A tyrosine on one helix of the target, an HD family hydrolase from Enterobacterales, offers a binder both a ring to lean on and a hydroxyl for hydrogen bonding. Nearby lie a hydrophobic patch and several acidic loops. The starting binder is a 94-residue minibinder that meets this site with its first and third helices. All structures and binding outcomes here are computed, not measured.

Target sequence: MSFIQTLSGKKFDYINSTIDDIDIEDIAGALSNICRFAGHLSEFYSVAQHSVMCSQLVAPEFAFEALMHDAAEAYCLDIPAPLKALLPDYRRIETRTDQLIRLKFGLPLDETYLVKYADLTMLATERRDLDIDDGSIWPILEGIPPTDLFEIHPLRPGQAFGLFINRFNELMELRQCAA

Starting binder: MSKKEIRRILKFLQEAIKHLQRLIREAKKEKDTPEIRELLREIEELKEEAEEAMKELEEAESDEELEEVDKISRKIAKKVFQVHLRFQKYKRRQ

This is the structural model for those sequences.
């Protein structure tokens, strides 16, 4: 058995799924319940909230990609990079899942460099605001300051879900009008 | 470099130019100050860089030329992100 049943009642098959098996409310629901940093934080902070805040750092042309950049984690979880490096079959499945999501929503199949910078800027900001700054140098953050545009105030799952869905709808309307 | 990667770079450059054009329009609506004049100059120069990169992408004939355009596009992406954030900070202070 290579599938899970999602919140909407759909079956997502890691091997055989298609774009028809992907649902934005399943994505928003799962991401709002997944804590970043594998839960090693003093309070809950979701992938959903992270994704919304990434989308706020970039122009509208890139905001939808930024919102959705971690959407595969709704099916594959937020696995730390050192662990992924030891799990090539997982990486293949995660990549397939990401490609399906990007195909469904009309996103570039490879991450845009600008969205990568937004993600790293959020990492620097999370380090500043979430009690995980140990004073050491993090090489991946070299030359990437946290943003001054906001401070992170962690949201509960229901709040993060609402925030994600509202941002998704807003950006989908903008994309439809620009098309 | 594959056709897929070339289309990805082109799409990025097109979207970047569109955004920079919007920033130029928005910056021209702001009060004429030294900070806005400097920001507008940087945005206009960056837009020209992105337009030149698109031309270089269209004219590229070798994998080496395509790789060079990809490198330039990565630098442009960083600058677009940075100038966008600078403009957002400026707007927030207003």
């Amino acid at each position: 058995m290579s599938f899970i049943q999602t919140l909407s009642g759909k079956k997502f098959d890691y091997i055989n799924s298609t774009i028809d098996d992907i649902d934005i409310e399943d994505i928003a629901g799962a991401l709002s319940n997944i804590c970043r940093f594998a839960g090693h934080l003093s309070e809950f902070y979701s992938v959903a909230q992270h994704s919304v805040m990434c989308s706020q750092l970039v122009a509208p042309e890139f905001a939808f990609e930024a919102l959705m950049h971690d959407a595969a984690e709704a099916y594959c979880l937020d696995i730390p990079a050192p662990l992924k490096a030891l799990l090539p079959d997982y990486r293949r499945i995660e990549t397939r899942t990401d490609q399906l999501i990007r195909l469904k929503f009309g996103l570039p199949l490879d991450e845009t460099y600008l969205v990568k910078y937004a993600d790293l800027t959020m990492l620097a900001t999370e380090r500043r605001d979430l009690d995980i700054d140990d004073g050491s140098i993090w090489p991946i953050l070299e030359g990437i300051p946290p943003t001054d545009l906001f401070e992170i105030h962690p949201l509960r799952p229901g709040q993060a879900f609402g925030l994600f869905i509202n941002r998704f709808n807003e950006l989908m309307e903008l994309r439809q009008c620009a098309a | 470099m594959s056709k897929k990667e070339i289309r990805r770079i082109l799409k990025f450059l097109q979207e970047a130019i569109k955004h920079l054009q919007r920033l130029i329009r928005e910056a021209k609506k702001e009060k004429d100050t030294p900070e806005i004049r400097e920001l507008l100059r940087e945005i206009e120069e960056l837009k020209e860089e992105a337009e030149e990169a698109m031309k270089e992408l269209e004219e590229a004939e070798s994998d080496e030329e395509l790789e060079e355009v990809d490198k330039i596009s990565r630098k442009i992406a960083k600058k677009v992100f940075q100038v966008h954030l600078r403009f957002q900070k400026y707007k927030r202070r207003q």

Each variant is made from the incumbent, the best design so far, and compared with it. Mutated residues always belong to the binder.

Val80 to Tyr scores below the starting design. The valine, on helix 3, rests against target Leu114, while the tyrosine variant has no reliable pose. A large ring with a polar tip may fit poorly where a compact aliphatic group sat.

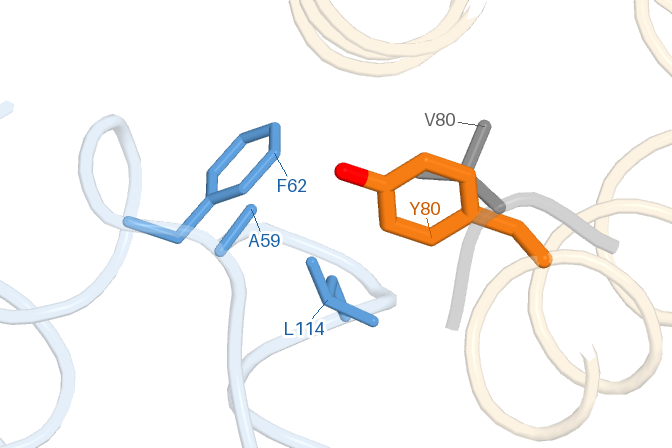
Val80 to Tyr, with the old side chain in gray, the new one in orange, and target Ala59, Phe62 and Leu114 in blue. Only one of the repeated predictions is pictured each time, with dashes for its possible hydrogen bonds; some don't hold up in repeat predictions, and the text doesn't count them.

Leu85 to Met is predicted to bind more weakly. This helix 3 leucine lies against target Leu57. Methionine is also hydrophobic but unbranched and more flexible, so shape may matter here, although the variant's placement is too uncertain to tell.

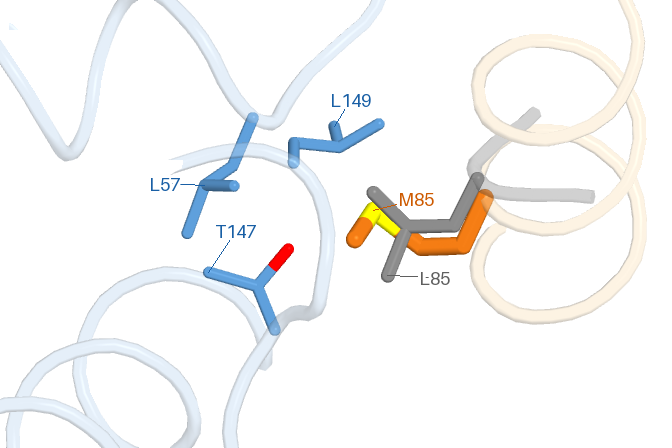
Leu85 to Met beside target Leu57, Thr147 and Leu149.

A variant combining Ala16 to Gly, Arg74 to Tyr, Ala77 to Leu and Arg92 to Ala scores far below the incumbent. On helix 1, Ala16 grazes target Phe62. On helix 3, Arg74 and Ala77 both meet target Tyr113, the arginine with a hydrogen bond, and Arg92 bonds to the backbone of target Leu149. No dependable pose emerges. Lost bonds, crowding and a helix loosened by glycine are all plausible causes.

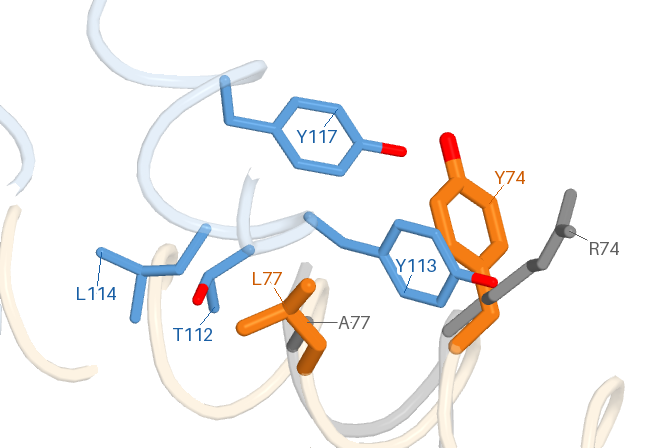
Arg74 to Tyr and Ala77 to Leu, overlaid on the earlier pose, with target Thr112, Tyr113, Leu114 and Tyr117.

Changing Ser73 to Pro weakens predicted binding. The serine only brushes target Tyr113, so there is little contact to lose, yet the variant cannot be placed with confidence. Proline lacks a backbone amide hydrogen and probably disturbs helix 3.

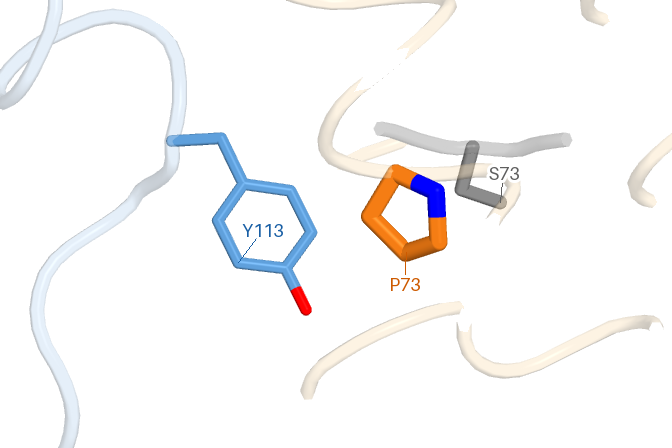
Ser73 to Pro, overlaid on the earlier pose, near target Tyr113.

Arg22 to Leu scores below the incumbent. From helix 1, the arginine forms a salt bridge with target Glu61. Leucine cannot pair with a carboxylate, which may explain the drop, though the new pose is uncertain.

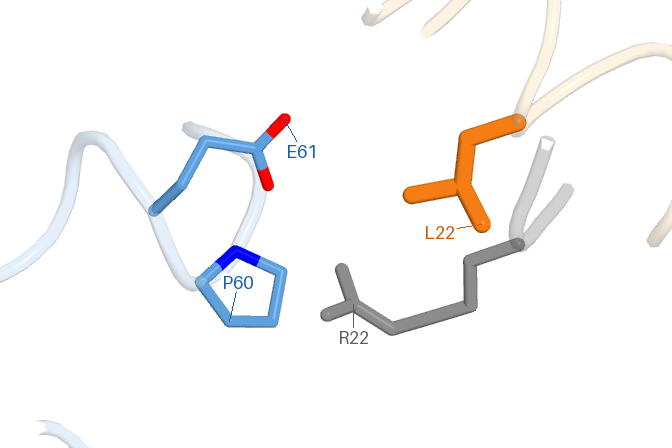
Arg22 to Leu near target Pro60 and Glu61.

Phe81 to Leu is predicted to bind more tightly and becomes the incumbent. The helix 3 phenylalanine spans target Leu57, Val58, Leu114, Tyr117, Ala118 and Thr121, whereas leucine keeps only Tyr117 and Ala118. Elsewhere, binder Asp70 gains packing against target Tyr113, and binder Lys18 eases away from target Glu61. The reduced contact does not itself explain the gain; perhaps the smaller side chain lets the helix seat more comfortably.

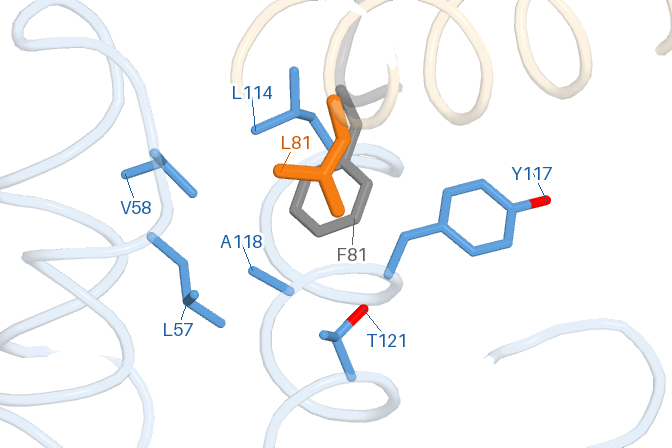
Phe81 to Leu among target Leu57, Val58, Leu114, Tyr117, Ala118 and Thr121.

Arg74 to Leu scores far below this new incumbent. Arginine both lies against target Tyr113 and hydrogen bonds to it. Leucine's side chain could offer only packing, and the variant finds no convincing pose, suggesting that arginine's reach or polar end matters.

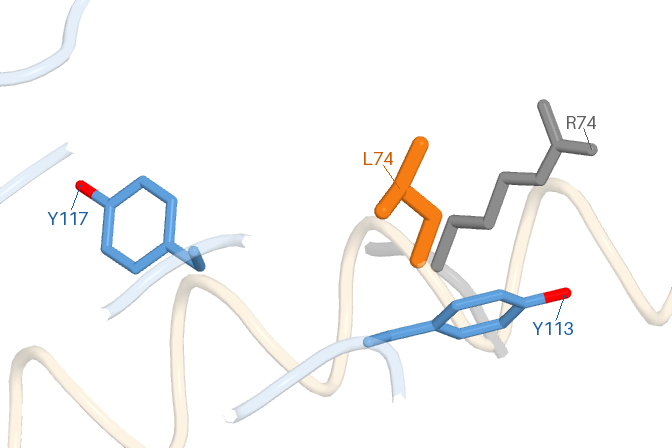
Arg74 to Leu beside target Tyr113 and Tyr117.

Together, Lys18 to Ala, Arg74 to Leu, Lys78 to Arg and Arg92 to Gln give much weaker predicted binding. Ala18 loses a marginal contact with target Glu61, while Leu74 and Gln92 scarcely reach target Tyr113 and Leu149, respectively. Arg78 stays against target Tyr117 but lacks the lysine's bond to the backbone of target Gly143. Binder Phe12 and Ser73 gain packing on Tyr113, and binder Lys89 trades its salt bridge with target Asp148 for a backbone hydrogen bond. Arg74 to Leu is costly alone and could account for much of the loss.

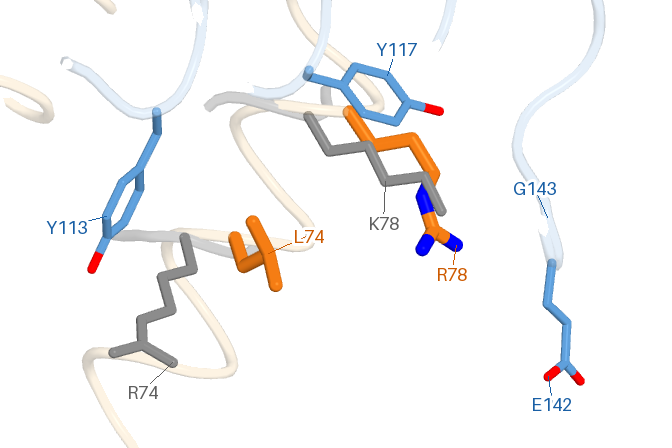
Lys78 to Arg and Arg74 to Leu, with target Tyr113, Tyr117, Glu142 and Gly143.

The combination of His19 to Phe, Arg22 to Tyr, Asp70 to Ile and Leu81 to Phe scores far below the incumbent. It replaces the side chains that hydrogen bond and pair with target Glu61, removes Asp70's bond to target Tyr113, and reverses the favorable mutation at position 81. With no trustworthy pose and several changes at once, the blame cannot be divided.

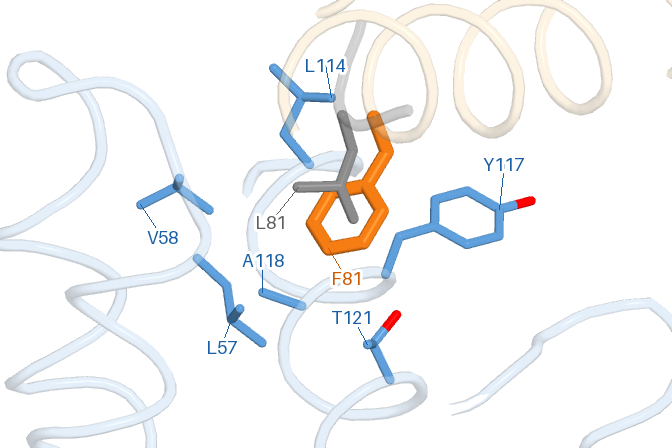
Leu81 to Phe among target Leu57, Val58, Leu114, Tyr117, Ala118 and Thr121.

Ile9 to Gln scores far above the incumbent and is carried forward with Leu81. The helix 1 isoleucine has no consistent contact with the target. Glutamine hydrogen bonds to the backbone of target Glu111 and Tyr113 and nestles against Thr112 and Tyr113. Its amide can both donate and accept hydrogen bonds, which likely suits the backbone where this loop enters a helix. Binder Arg8 also exchanges packing for a salt bridge with target Asp110, while binder Glu15 and His19 release target Phe62 and Ala59, respectively.

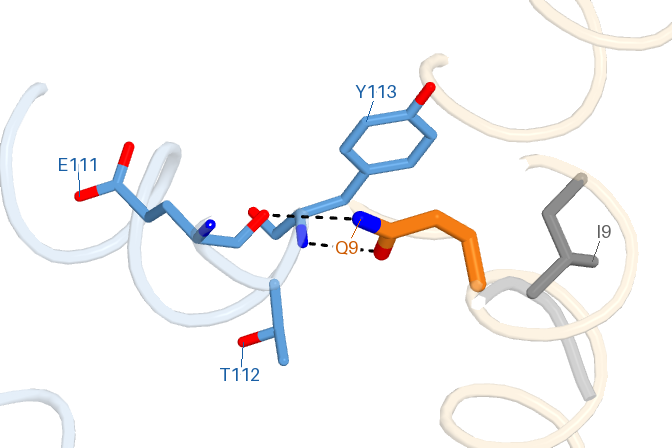
Ile9 to Gln beside target Glu111, Thr112 and Tyr113.

Glu15 to Thr is predicted to bind much more weakly. The glutamate hardly meets target Glu61, whereas threonine fits against both Glu61 and Phe62. Along the same helix, however, binder Gln9 loses its backbone hydrogen bonds and its contact with target Thr112. The local packing seems to come at the expense of a more valuable anchor.

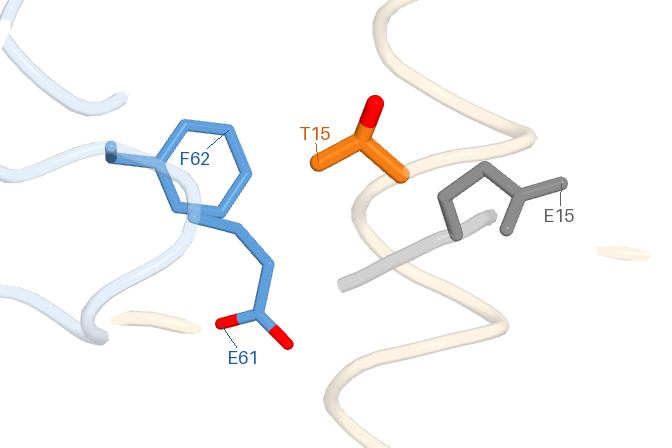
Glu15 to Thr near target Glu61 and Phe62.

With Arg8 to Gly, Gln9 to Arg, Glu15 to Gln and Arg74 to Asn, the design scores far below the incumbent. These mutations remove Arg8's salt bridge to target Asp110, replace the backbone-binding amide of Gln9, and shorten the side chain lying on target Tyr113 and Tyr117. The pose is unresolved, and no single cause can be isolated.

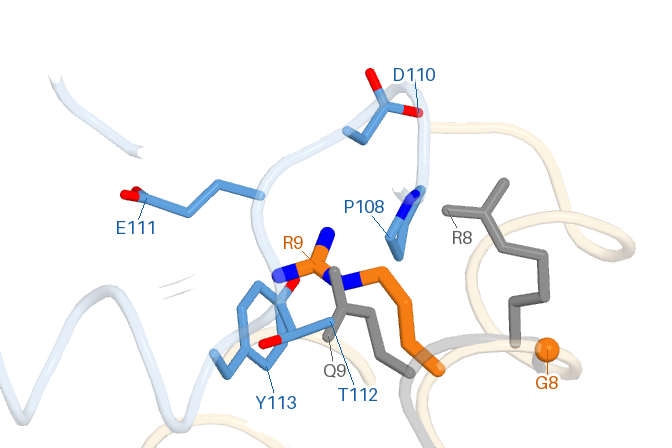
Gln9 to Arg and Arg8 to Gly, overlaid on the earlier pose, with target Pro108, Asp110, Glu111, Thr112 and Tyr113.

Gln9 to Tyr sharply weakens predicted binding. The binder adopts a different pose, with the tyrosine against target Val58, Ala59 and Pro60 instead of the stretch from Glu111 to Tyr113. A rigid ring presumably cannot reproduce the amide's hydrogen bonding geometry.

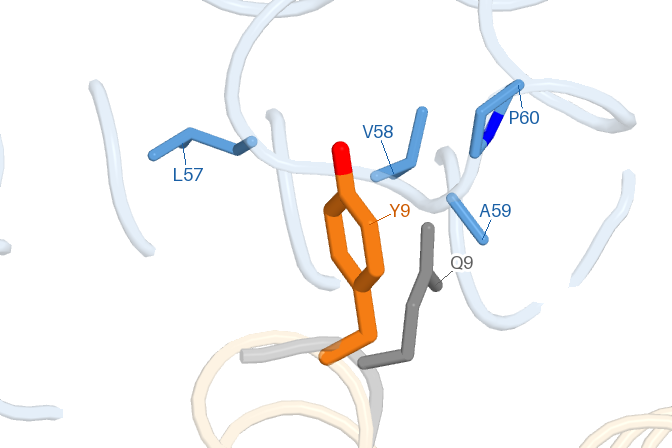
Gln9 to Tyr, with the old binder overlaid on the new pose, near target Leu57, Val58, Ala59 and Pro60.

Val80 to Phe scores below the incumbent. Either side chain touches target Leu114, and binder Glu5 now presses against the like-charged target Asp110. The contacts give no clear cause, but since tyrosine also scores lower here, aromatic bulk appears unwelcome.

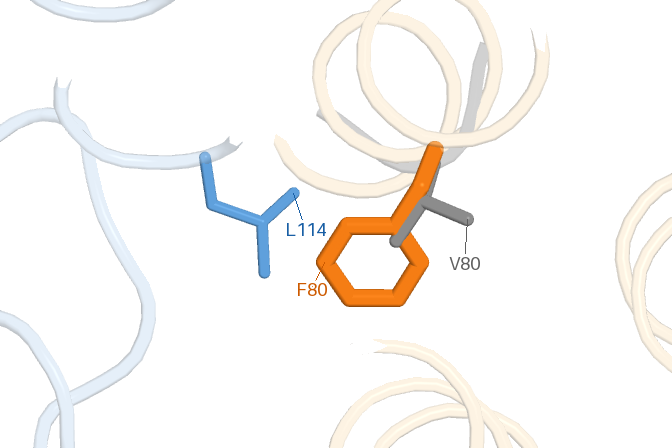
Val80 to Phe beside target Leu114.

A variant carrying Phe12 to Ala, Ser73 to Ala, Gln88 to Arg and Lys89 to Leu is predicted to bind more tightly, and all four mutations are kept. Ala12 retains target Phe62 but gives up Pro108 and Thr112. Binder Arg8 now reaches both of those residues and the backbone of target Asp110, possibly using room the ring vacates. Ala73 stays against target Tyr113. Arg88 keeps target Leu149 and adds a hydrogen bond to the backbone of target Gln56. Leu89 still lies on target Asp148 and Leu149, without the lysine's salt bridge or hydrogen bond. The credit belongs to the set as a whole.

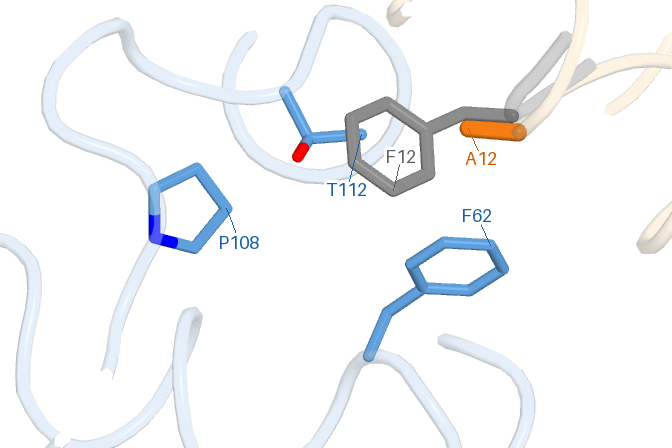
Phe12 to Ala with target Phe62, Pro108 and Thr112.

Combining Ala12 to Phe, Leu81 to Asp, Leu85 to Val and Leu89 to Lys yields a variant that scores below the incumbent. The pose changes: Phe12 occupies the hydrophobic patch around target Tyr117 and Ala118, while Asp81 moves to target Thr112 and the backbone of Tyr113. Val85 and Lys89 make no lasting target contact. The cost of burying a charge at position 81 could drive this rearrangement, though that mutation is not tested alone.

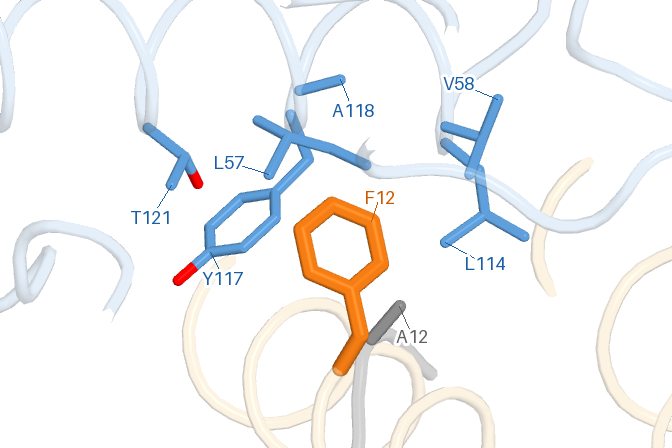
Ala12 to Phe, with the old binder overlaid on the new pose, among target Leu57, Val58, Leu114, Tyr117, Ala118 and Thr121.

The best design overall carries Ile9 to Gln, Phe12 to Ala, Ser73 to Ala, Phe81 to Leu, Gln88 to Arg and Lys89 to Leu. It scores far above the start, and its interface is predicted with confidence.

Final binder: MSKKEIRRQLKALQEAIKHLQRLIREAKKEKDTPEIRELLREIEELKEEAEEAMKELEEAESDEELEEVDKIARKIAKKVLQVHLRFRLYKRRQ

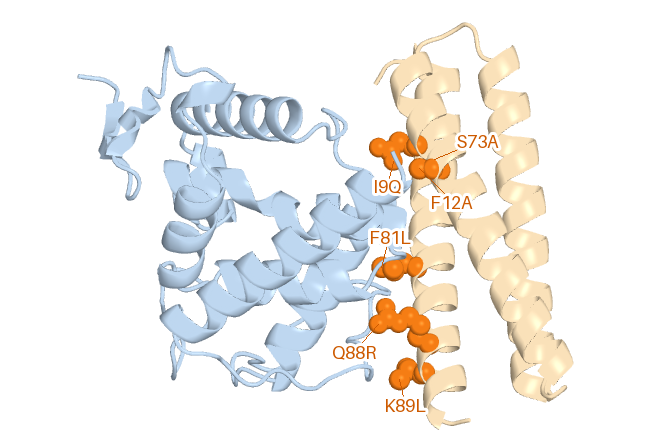
The final complex, with the target in pale blue, the binder in pale orange, and side chains that differ from the start as orange spheres.

The predictions favor a binder that holds the region around target Tyr113 with polar groups from both helices. The clearest evidence supports glutamine at binder position 9, bonding to the target backbone, and arginine at 74, packing and bonding with the tyrosine. Binder Arg8 and Asp70 extend that network. On the hydrophobic patch, moderate aliphatic side chains fare best: valine at 80 and leucine at 81 and 85. Alanines at 12 and 73, arginine at 88 and leucine at 89 are favored as a group, with binder Arg92 holding the loop at target Asp148 and Leu149.

The predictions disfavor aromatic rings at 9, 80 and 81, proline within helix 3, methionine at 85, and leucine in place of arginine at 22 or 74. They also disfavor extra packing that comes with the loss of Gln9's backbone hydrogen bonds, as threonine at 15 illustrates.